# Supplementary Note: Sequential redesign of a nanobody against a YhcH/YjgK/YiaL family protein

The target was a YhcH/YjgK/YiaL family protein.

Target sequence: MIFTNMNDEVQNKSLAKDIQFCIEYAKKNENKILSLVHGSYDVEYNDIKMNVGKYFTKEENEKFWESHKKYLDVQIMINGTERVAIGNIQNMNEKSFDFEKDLVILKGEKAFDIIMKKGDVLVLFPNDVHKPELNISENNDSENMRRIVTKVVFKIEINKINI

Starting template, a nanobody, with both chains numbered sequentially: DVQLVESGGGLVQPGGSLRLSCAASESISRVNLMAWYRQGPGEQRELVAVIDNDGYTKYADSVKGRFTISRDNAKNMVYLLMSNLRPEDTAVYYCNRYQGEPWGQGTQVTVSS

Structures and outcomes alike were computed: each reported change in binding is a prediction, and none was measured.

## CDR3 beside Ser35 and Val37

The first candidate combined three CDR3 mutations, p.Arg97Gly, p.Gln99Met and p.Glu101Arg. It was more likely to bind than the template, by the model, and became the new template. Arg97 had packed against the target's Val37, whereas Gly97 made only marginal contact there and at Lys54. Residue 99 stayed at the edge of contact. Glu101 had held no steady target contact; Arg101 packed against Ser35 and paired with it backbone to backbone. Elsewhere, the binder's Asp52 gained a salt bridge with the target's Lys58. The new contacts at Ser35 may have helped, but the three mutations cannot be separated.

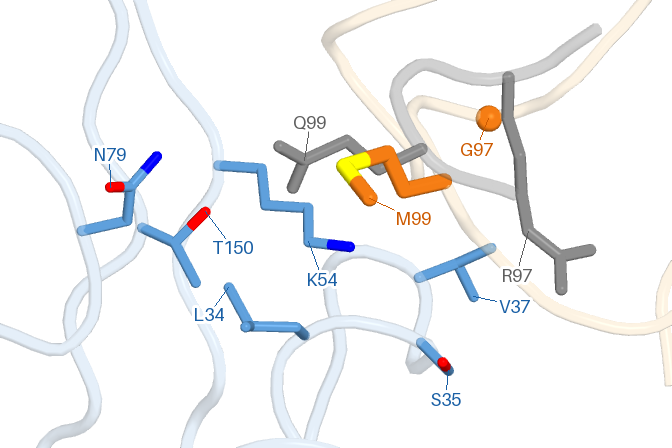
Close-up of p.Arg97Gly and p.Gln99Met, with old side chains in gray, new ones in orange and the target's Leu34, Ser35, Val37, Lys54, Asn79 and Thr150 in blue. Throughout, dashed lines are the polar contacts of just the one model drawn; the discussion ignores those that don't recur across predictions.

Next came p.Gly100Ala, also in CDR3. The modelled interaction got stronger, and the mutation was carried forward. Gly100 had lightly touched the target's Ser35, Leu36, Val37 and Lys54; Ala100 touched the same residues except Leu36. Contacts this similar do not explain the gain, though a small apolar side chain was evidently tolerated in the model.

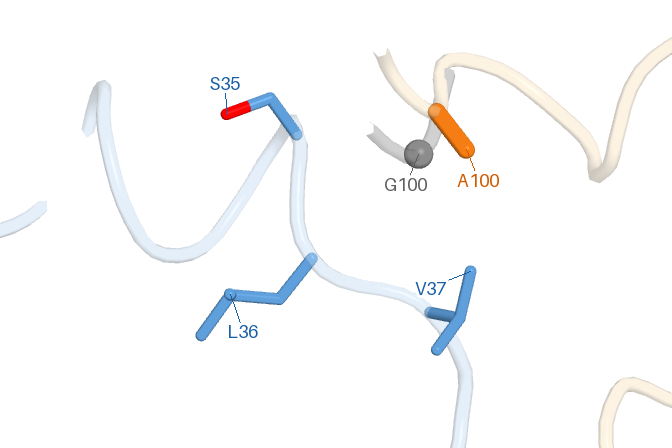
Close-up of p.Gly100Ala beside the target's Ser35, Leu36 and Val37.

The following candidate carried p.Arg101Tyr, at the CDR3 position facing Ser35. It was far less likely to bind, by the model, so the template kept Arg101. Tyr101 packed against the target's Val37, and the neighbouring Ala100 did too, but both the backbone pairing and the packing at Ser35 were gone. The added aromatic contact probably did not make up for that loss.

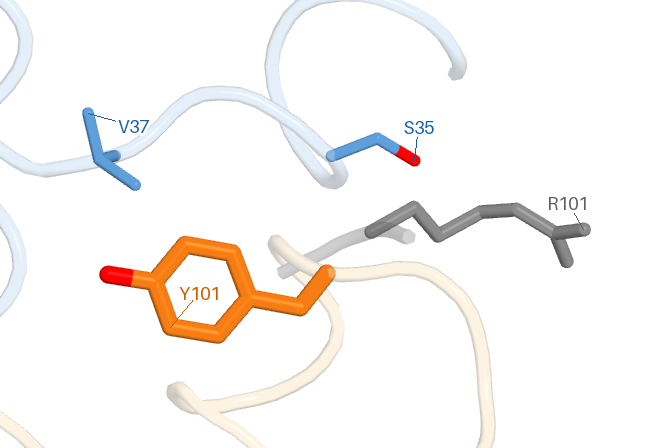
Close-up of p.Arg101Tyr beside the target's Ser35 and Val37.

## CDR2 and CDR1 around Phe56

In CDR2, p.Tyr56Gln was tried. The modelled interaction got weaker, and the template was retained. Tyr56 had packed against the target's Phe56 and Arg146; Gln56 kept only Phe56. The binder's Lys58 gained a hydrogen bond to the backbone of Arg146, apparently too little to compensate. Glutamine has no aromatic ring, which probably made it a poorer partner for these two residues.

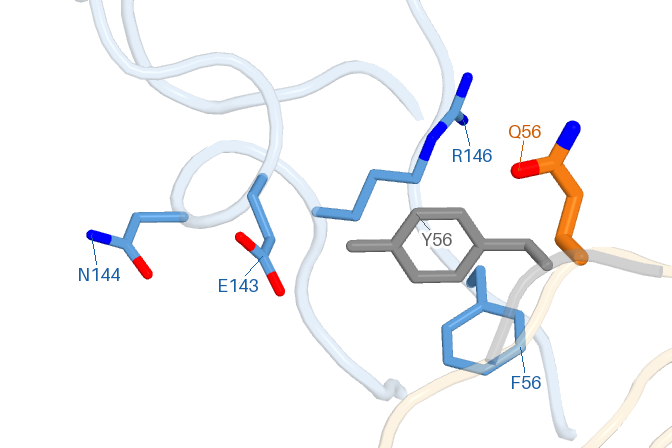
Close-up of p.Tyr56Gln beside the target's Phe56, Glu143, Asn144 and Arg146.

One mutation from each loop was then combined: p.Leu33Pro in CDR1, p.Asp52Phe in CDR2 and p.Ala100Ser in CDR3. Binding was predicted to be far weaker, and the template stood. Leu33 had packed against the target's Lys54, Tyr55 and Phe56, while Asp52 had packed against Phe56 and formed a salt bridge with Lys58. The model found no dependable placement for the candidate, so its new contacts cannot be read. Replacing Asp52 with phenylalanine removed a negative charge facing a lysine, a plausible handicap, but the loss cannot be assigned to any one mutation.

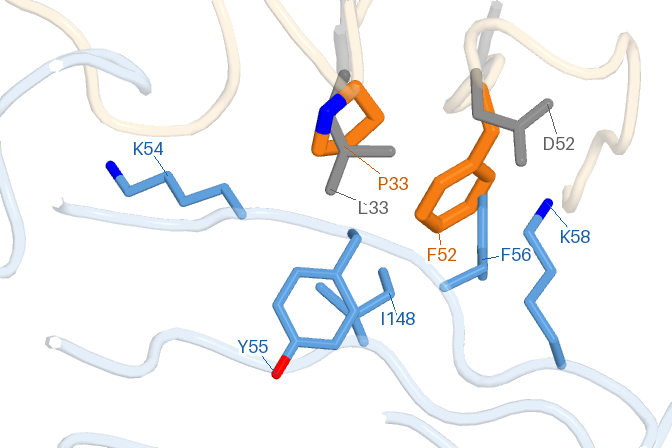
Close-up of p.Leu33Pro and p.Asp52Phe, laid onto the earlier design's pose, beside the target's Lys54, Tyr55, Phe56, Lys58 and Ile148.

Another triple candidate joined p.Leu33Arg in CDR1, p.Tyr56Gln in CDR2 and p.Met99Trp in CDR3. It was far less likely to bind, by the model, and was set aside. In the template, Leu33 covered Lys54, Tyr55 and Phe56, Tyr56 covered Phe56 and Arg146, and Met99 packed against Leu34. Again the predicted complex was too uncertain to show what replaced those contacts. Arg33 would have brought positive charge towards the target's Lys54, which may have hurt. Tyr56Gln alone had cost less, but the remaining loss cannot be divided between the other two mutations.

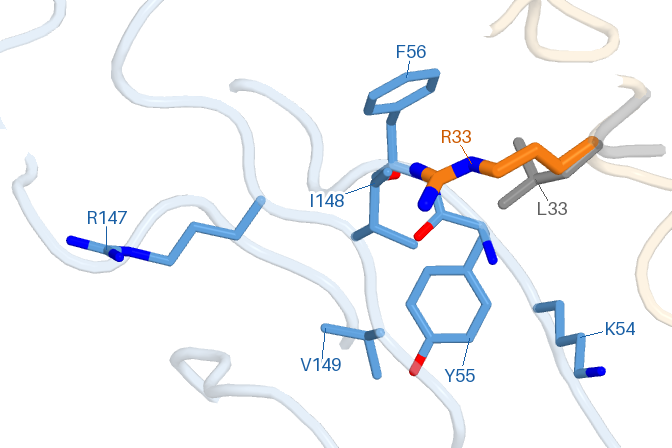
Close-up of p.Leu33Arg, laid onto the earlier design's pose, beside the target's Lys54, Tyr55, Phe56, Arg147, Ile148 and Val149.

The single mutation p.Asp52Gly returned to CDR2. The candidate was less likely to bind, by the model, leaving the template unchanged. Gly52 only grazed the target's Phe56 and lost the salt bridge with Lys58. Asn32 gained packing against His38 and Tyr55, while the binder's Asp54 came near Glu62, a residue of like charge. Loss of the acidic side chain opposite Lys58 is the simplest likely reason.

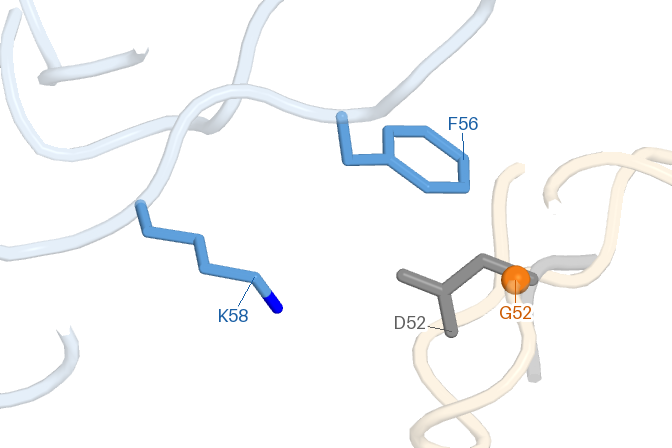
Close-up of p.Asp52Gly beside the target's Phe56 and Lys58.

A further candidate paired p.Asn32Tyr in CDR1 with p.Tyr56Arg in CDR2 and p.Ala100Gly in CDR3. The modelled interaction got much weaker, and none of the three was kept. The side chain of Asn32 had hydrogen-bonded to the backbone of the target's Lys54, Tyr56 had packed against Phe56 and Arg146, and Ala100 had lightly touched Ser35, Val37 and Lys54. No trustworthy pose emerged for the mutant. Arg56 would have placed positive charge near Arg146, a possible contributor among three inseparable changes.

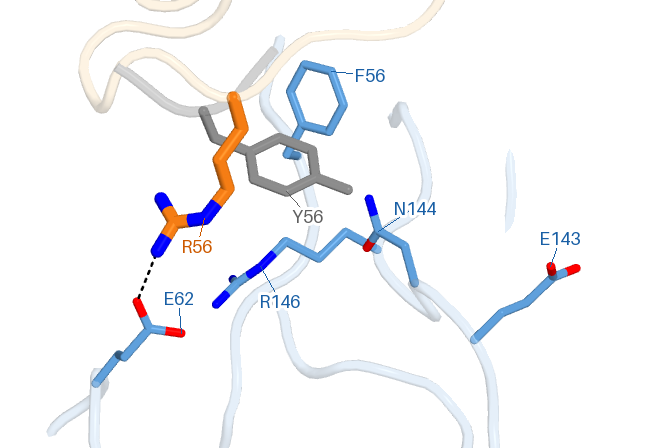
Close-up of p.Tyr56Arg beside the target's Phe56, Glu62, Glu143, Asn144 and Arg146.

The next combination was p.Leu33Thr in CDR1 with p.Asp54Glu and p.Tyr56Leu in CDR2. By the model it was far less likely to bind, and the template was kept. Leu33 and Tyr56 had supplied packing around the target's Phe56, and Asp54 had formed a salt bridge with Lys58. The replacements could not be placed reliably. Glu54 preserved the negative charge, whereas Thr33 was smaller and more polar than leucine, and Leu56 lacked a ring. Those last two changes may have weakened the packing, but their shares are unknown.

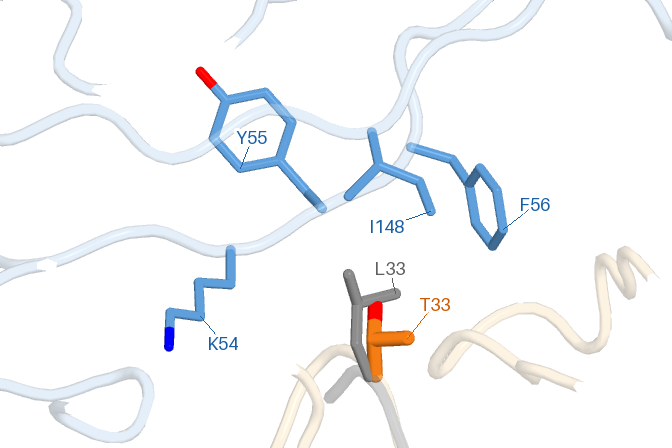
Close-up of p.Leu33Thr, laid onto the earlier design's pose, beside the target's Lys54, Tyr55, Phe56 and Ile148.

## CDR1 and CDR3 between Val37 and Ile148

At the CDR1 position facing Val37, the mutation was p.Val31Leu. The modelled interaction got stronger, and this candidate became the template. Both side chains packed against the target's Val37, but with Leu31 in place Asn32 also packed against His38, Tyr98 against Lys54 and Ala100 against Val37. The larger apolar side chain probably suited the apolar valine better.

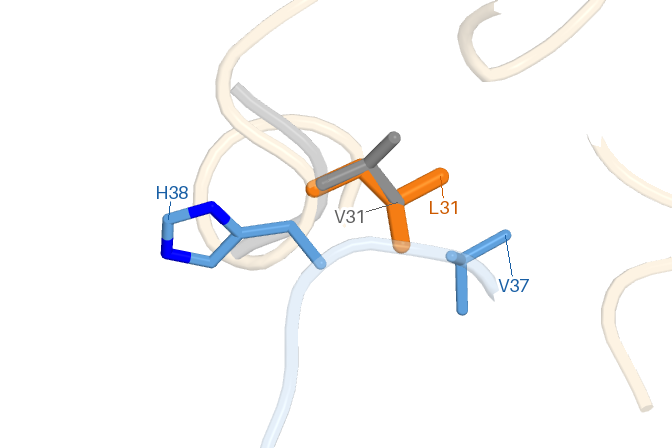
Close-up of p.Val31Leu beside the target's Val37 and His38.

In CDR3, p.Tyr98Leu was tested. It was far less likely to bind, by the model, and Tyr98 stayed in the template. The backbone of residue 98 kept its hydrogen bond to the target's Lys54, but the side chain's packing against Lys54 and Ile148 disappeared. Ala100 exchanged its packing on Val37 for backbone pairing with Leu34, and Arg101 lost its backbone pairing with Ser35. Leucine is apolar but not aromatic, so the tyrosine ring was probably important here.

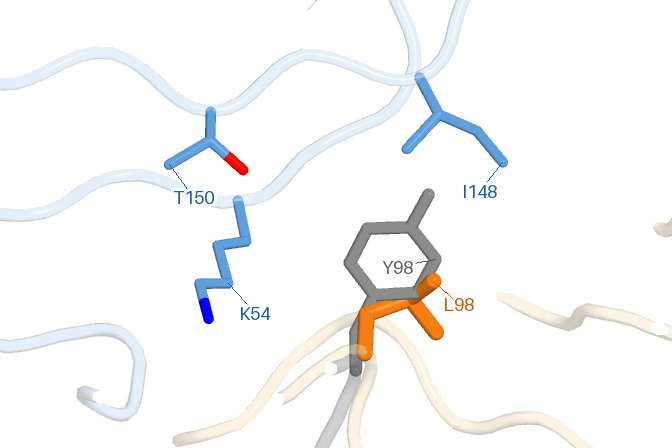
Close-up of p.Tyr98Leu beside the target's Lys54, Ile148 and Thr150.

The candidate with p.Arg30Lys, in CDR1, was about as likely to bind as the template, by the model, and was not carried forward. Either side chain made only slight contact with the target's His38. Tyr56 gained hydrogen bonds to Glu62 and Arg146, without a predicted benefit. Lysine preserved the positive charge, which fits the neutral result.

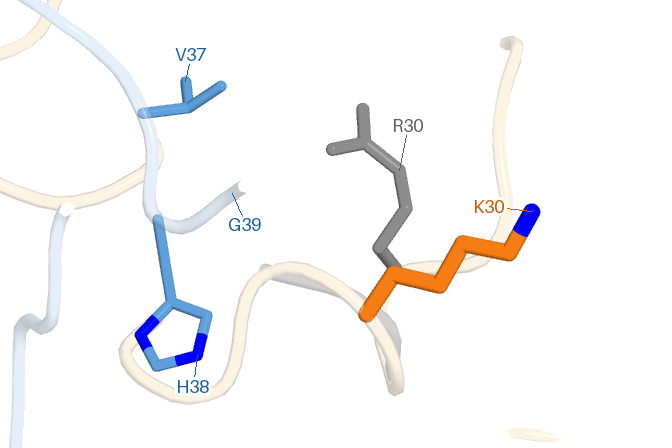
Close-up of p.Arg30Lys beside the target's Val37, His38 and Gly39.

Another CDR3 candidate carried p.Ala100Val. Its modelled interaction was weaker, and the template kept alanine. Val100 still packed against the target's Val37, but Tyr98 no longer packed against Lys54. The bulkier side chain may have disturbed its neighbour.

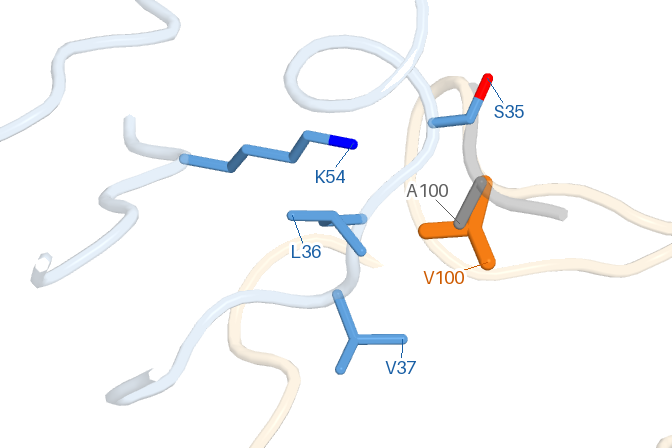
Close-up of p.Ala100Val beside the target's Ser35, Leu36, Val37 and Lys54.

## All three loops, from Arg146 to His38

A triple candidate brought together p.Tyr56Arg in CDR2 with p.Gly97Arg and p.Met99Gln in CDR3. Binding was predicted to be far weaker, and the template was unchanged. Arg56 kept packing against the target's Phe56 and gained a salt bridge with Glu62, but lay near the like-charged Arg146. Arg97 packed against Val37 where Gly97 had barely reached Lys54, Gln99 replaced marginal contacts with a hydrogen bond to Thr150, and Val50 packed against Ile148. Against these gains, Asp54 lost its salt bridge with Lys58, Tyr98 its packing on Lys54 and Ala100 its packing on Val37. Repulsion at Arg146 may have contributed, though the mutations remain unseparated.

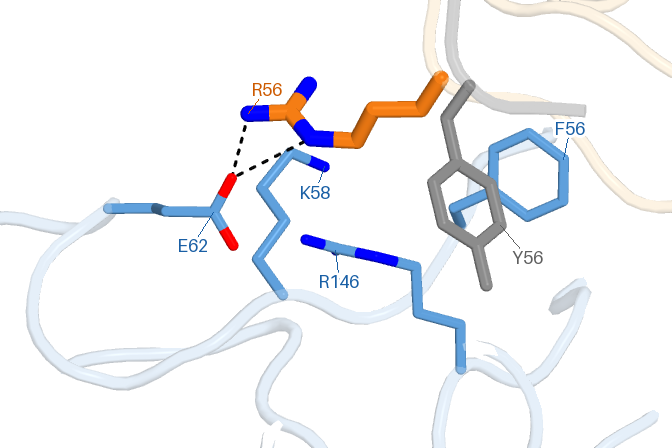
Close-up of p.Tyr56Arg beside the target's Phe56, Lys58, Glu62 and Arg146.

CDR1 was then altered by p.Leu33Phe. The candidate was less likely to bind, by the model, so Leu33 remained. Phe33 kept the packing against the target's Lys54, Tyr55 and Phe56 and added Ile148, while Tyr56 gained hydrogen bonds to Glu62 and Arg146. These contacts do not explain the loss; the larger ring may simply have fitted less well.

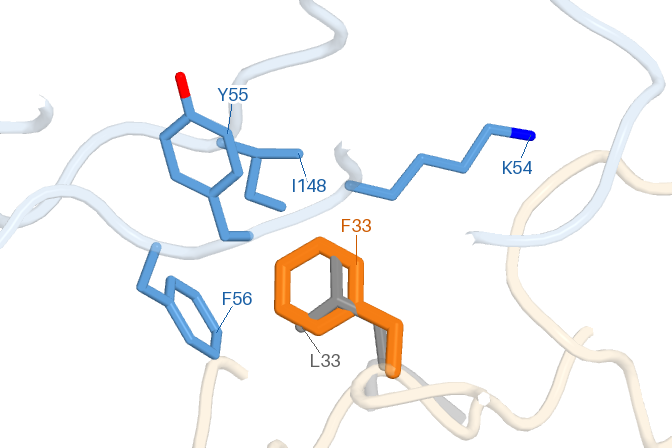
Close-up of p.Leu33Phe beside the target's Lys54, Tyr55, Phe56 and Ile148.

Two CDR1 mutations, p.Leu31Tyr and p.Leu33Trp, were next joined with p.Ala100Thr in CDR3. The modelled interaction got much weaker, and the template was retained. Leu31 and Ala100 had both packed against the target's Val37, and Leu33 against Lys54, Tyr55 and Phe56. The mutant's pose was too unsure to interpret. All three replacements were larger, so crowding is possible, but no single one can be blamed.

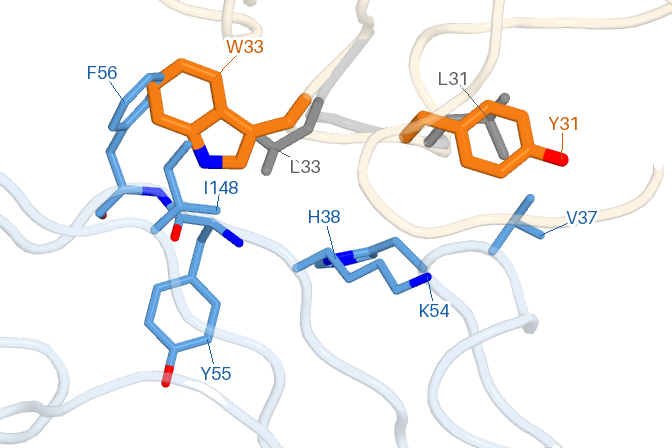
Close-up of p.Leu31Tyr and p.Leu33Trp, laid onto the earlier design's pose, beside the target's Val37, His38, Lys54, Tyr55, Phe56 and Ile148.

The mutation p.Asn32Ser, also in CDR1, gave a candidate less likely to bind, by the model, and asparagine was kept. Ser32 still packed against the target's His38, and its side chain still hydrogen-bonded to the backbone of Lys54. The recorded difference was lost packing between Tyr98 and Lys54. Serine's smaller size may have supported the surrounding contacts less well.

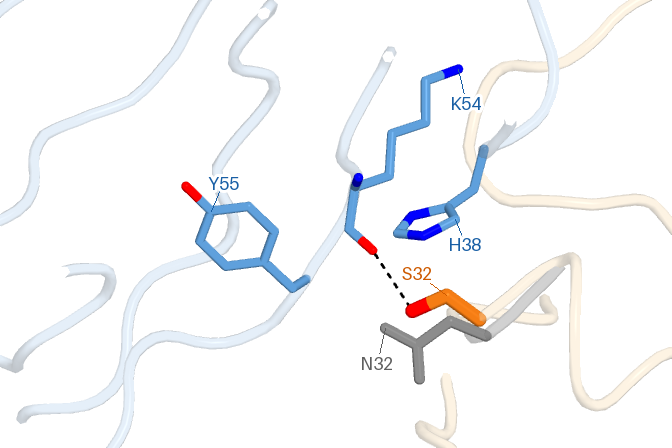
Close-up of p.Asn32Ser beside the target's His38, Lys54 and Tyr55.

With p.Arg30Ser, CDR1 lost a positive charge. The candidate was predicted to bind about as well as the template, which was left as it was. Both Arg30 and Ser30 made only faint contact with the target's His38, so this side chain probably contributed little.

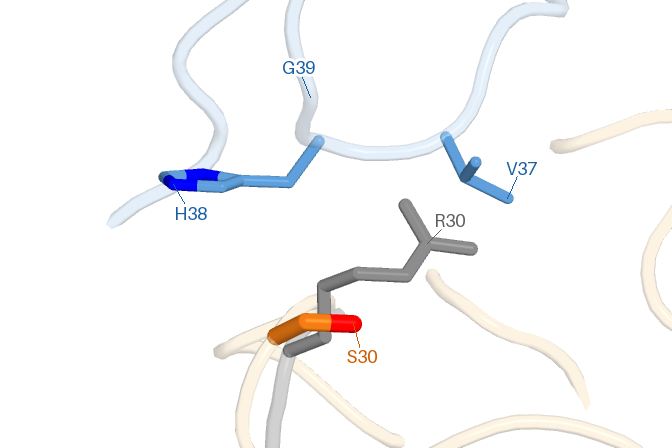
Close-up of p.Arg30Ser beside the target's Val37, His38 and Gly39.

## The assembled interface

The best design overall was therefore the template established by p.Val31Leu, which also carried p.Arg97Gly, p.Gln99Met, p.Gly100Ala and p.Glu101Arg. By the model it was far more likely to bind than the starting nanobody, and its predicted interface was confident.

Final design: DVQLVESGGGLVQPGGSLRLSCAASESISRLNLMAWYRQGPGEQRELVAVIDNDGYTKYADSVKGRFTISRDNAKNMVYLLMSNLRPEDTAVYYCNGYMARPWGQGTQVTVSS

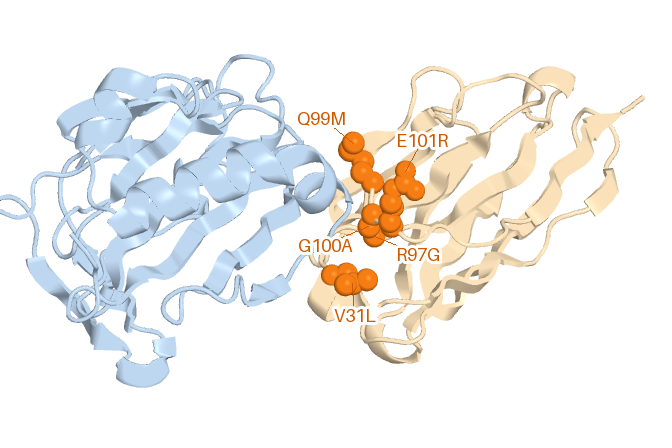
The whole final complex, with the target in pale blue, the binder in pale orange and the side chains that differ from the start as orange spheres.

## What this target wants from a binder

The predictions favored apolar and aromatic packing across the target's Val37, Lys54, Tyr55, Phe56 and Ile148, reinforced by a few polar contacts. In CDR1, leucine was preferred to valine at position 31, and leucine to phenylalanine at position 33. Asparagine at 32 was preferred to serine, even though both could reach the backbone of Lys54. Position 30 tolerated arginine, lysine or serine.

In CDR2, tyrosine at 56 was the favored partner for Phe56 and Arg146. Glutamine was worse alone, while arginine and leucine appeared only in poor combinations. Aspartate at 52 was preferred to glycine, in keeping with a negative charge near the target's Lys58. Asp54 also paired with that lysine, but was tested only alongside other mutations.

In CDR3, Tyr98 was favored for its aromatic side chain: leucine kept the backbone hydrogen bond and still fared far worse. Alanine at 100 was preferred to both glycine and valine, suggesting a narrow size limit. Arg101 was strongly preferred to tyrosine, with backbone pairing to Ser35 as the contact to protect. The choices of glycine at 97 and methionine at 99 rest on combined changes and remain less certain.

The predictions advise against giving up the aromatic rings at 56 and 98, enlarging residue 100, or removing the acid at 52. They also suggest caution with positive charge near Lys54 or Arg146, although that evidence comes only from combinations. Extra contacts alone were a poor guide, as Phe33 showed.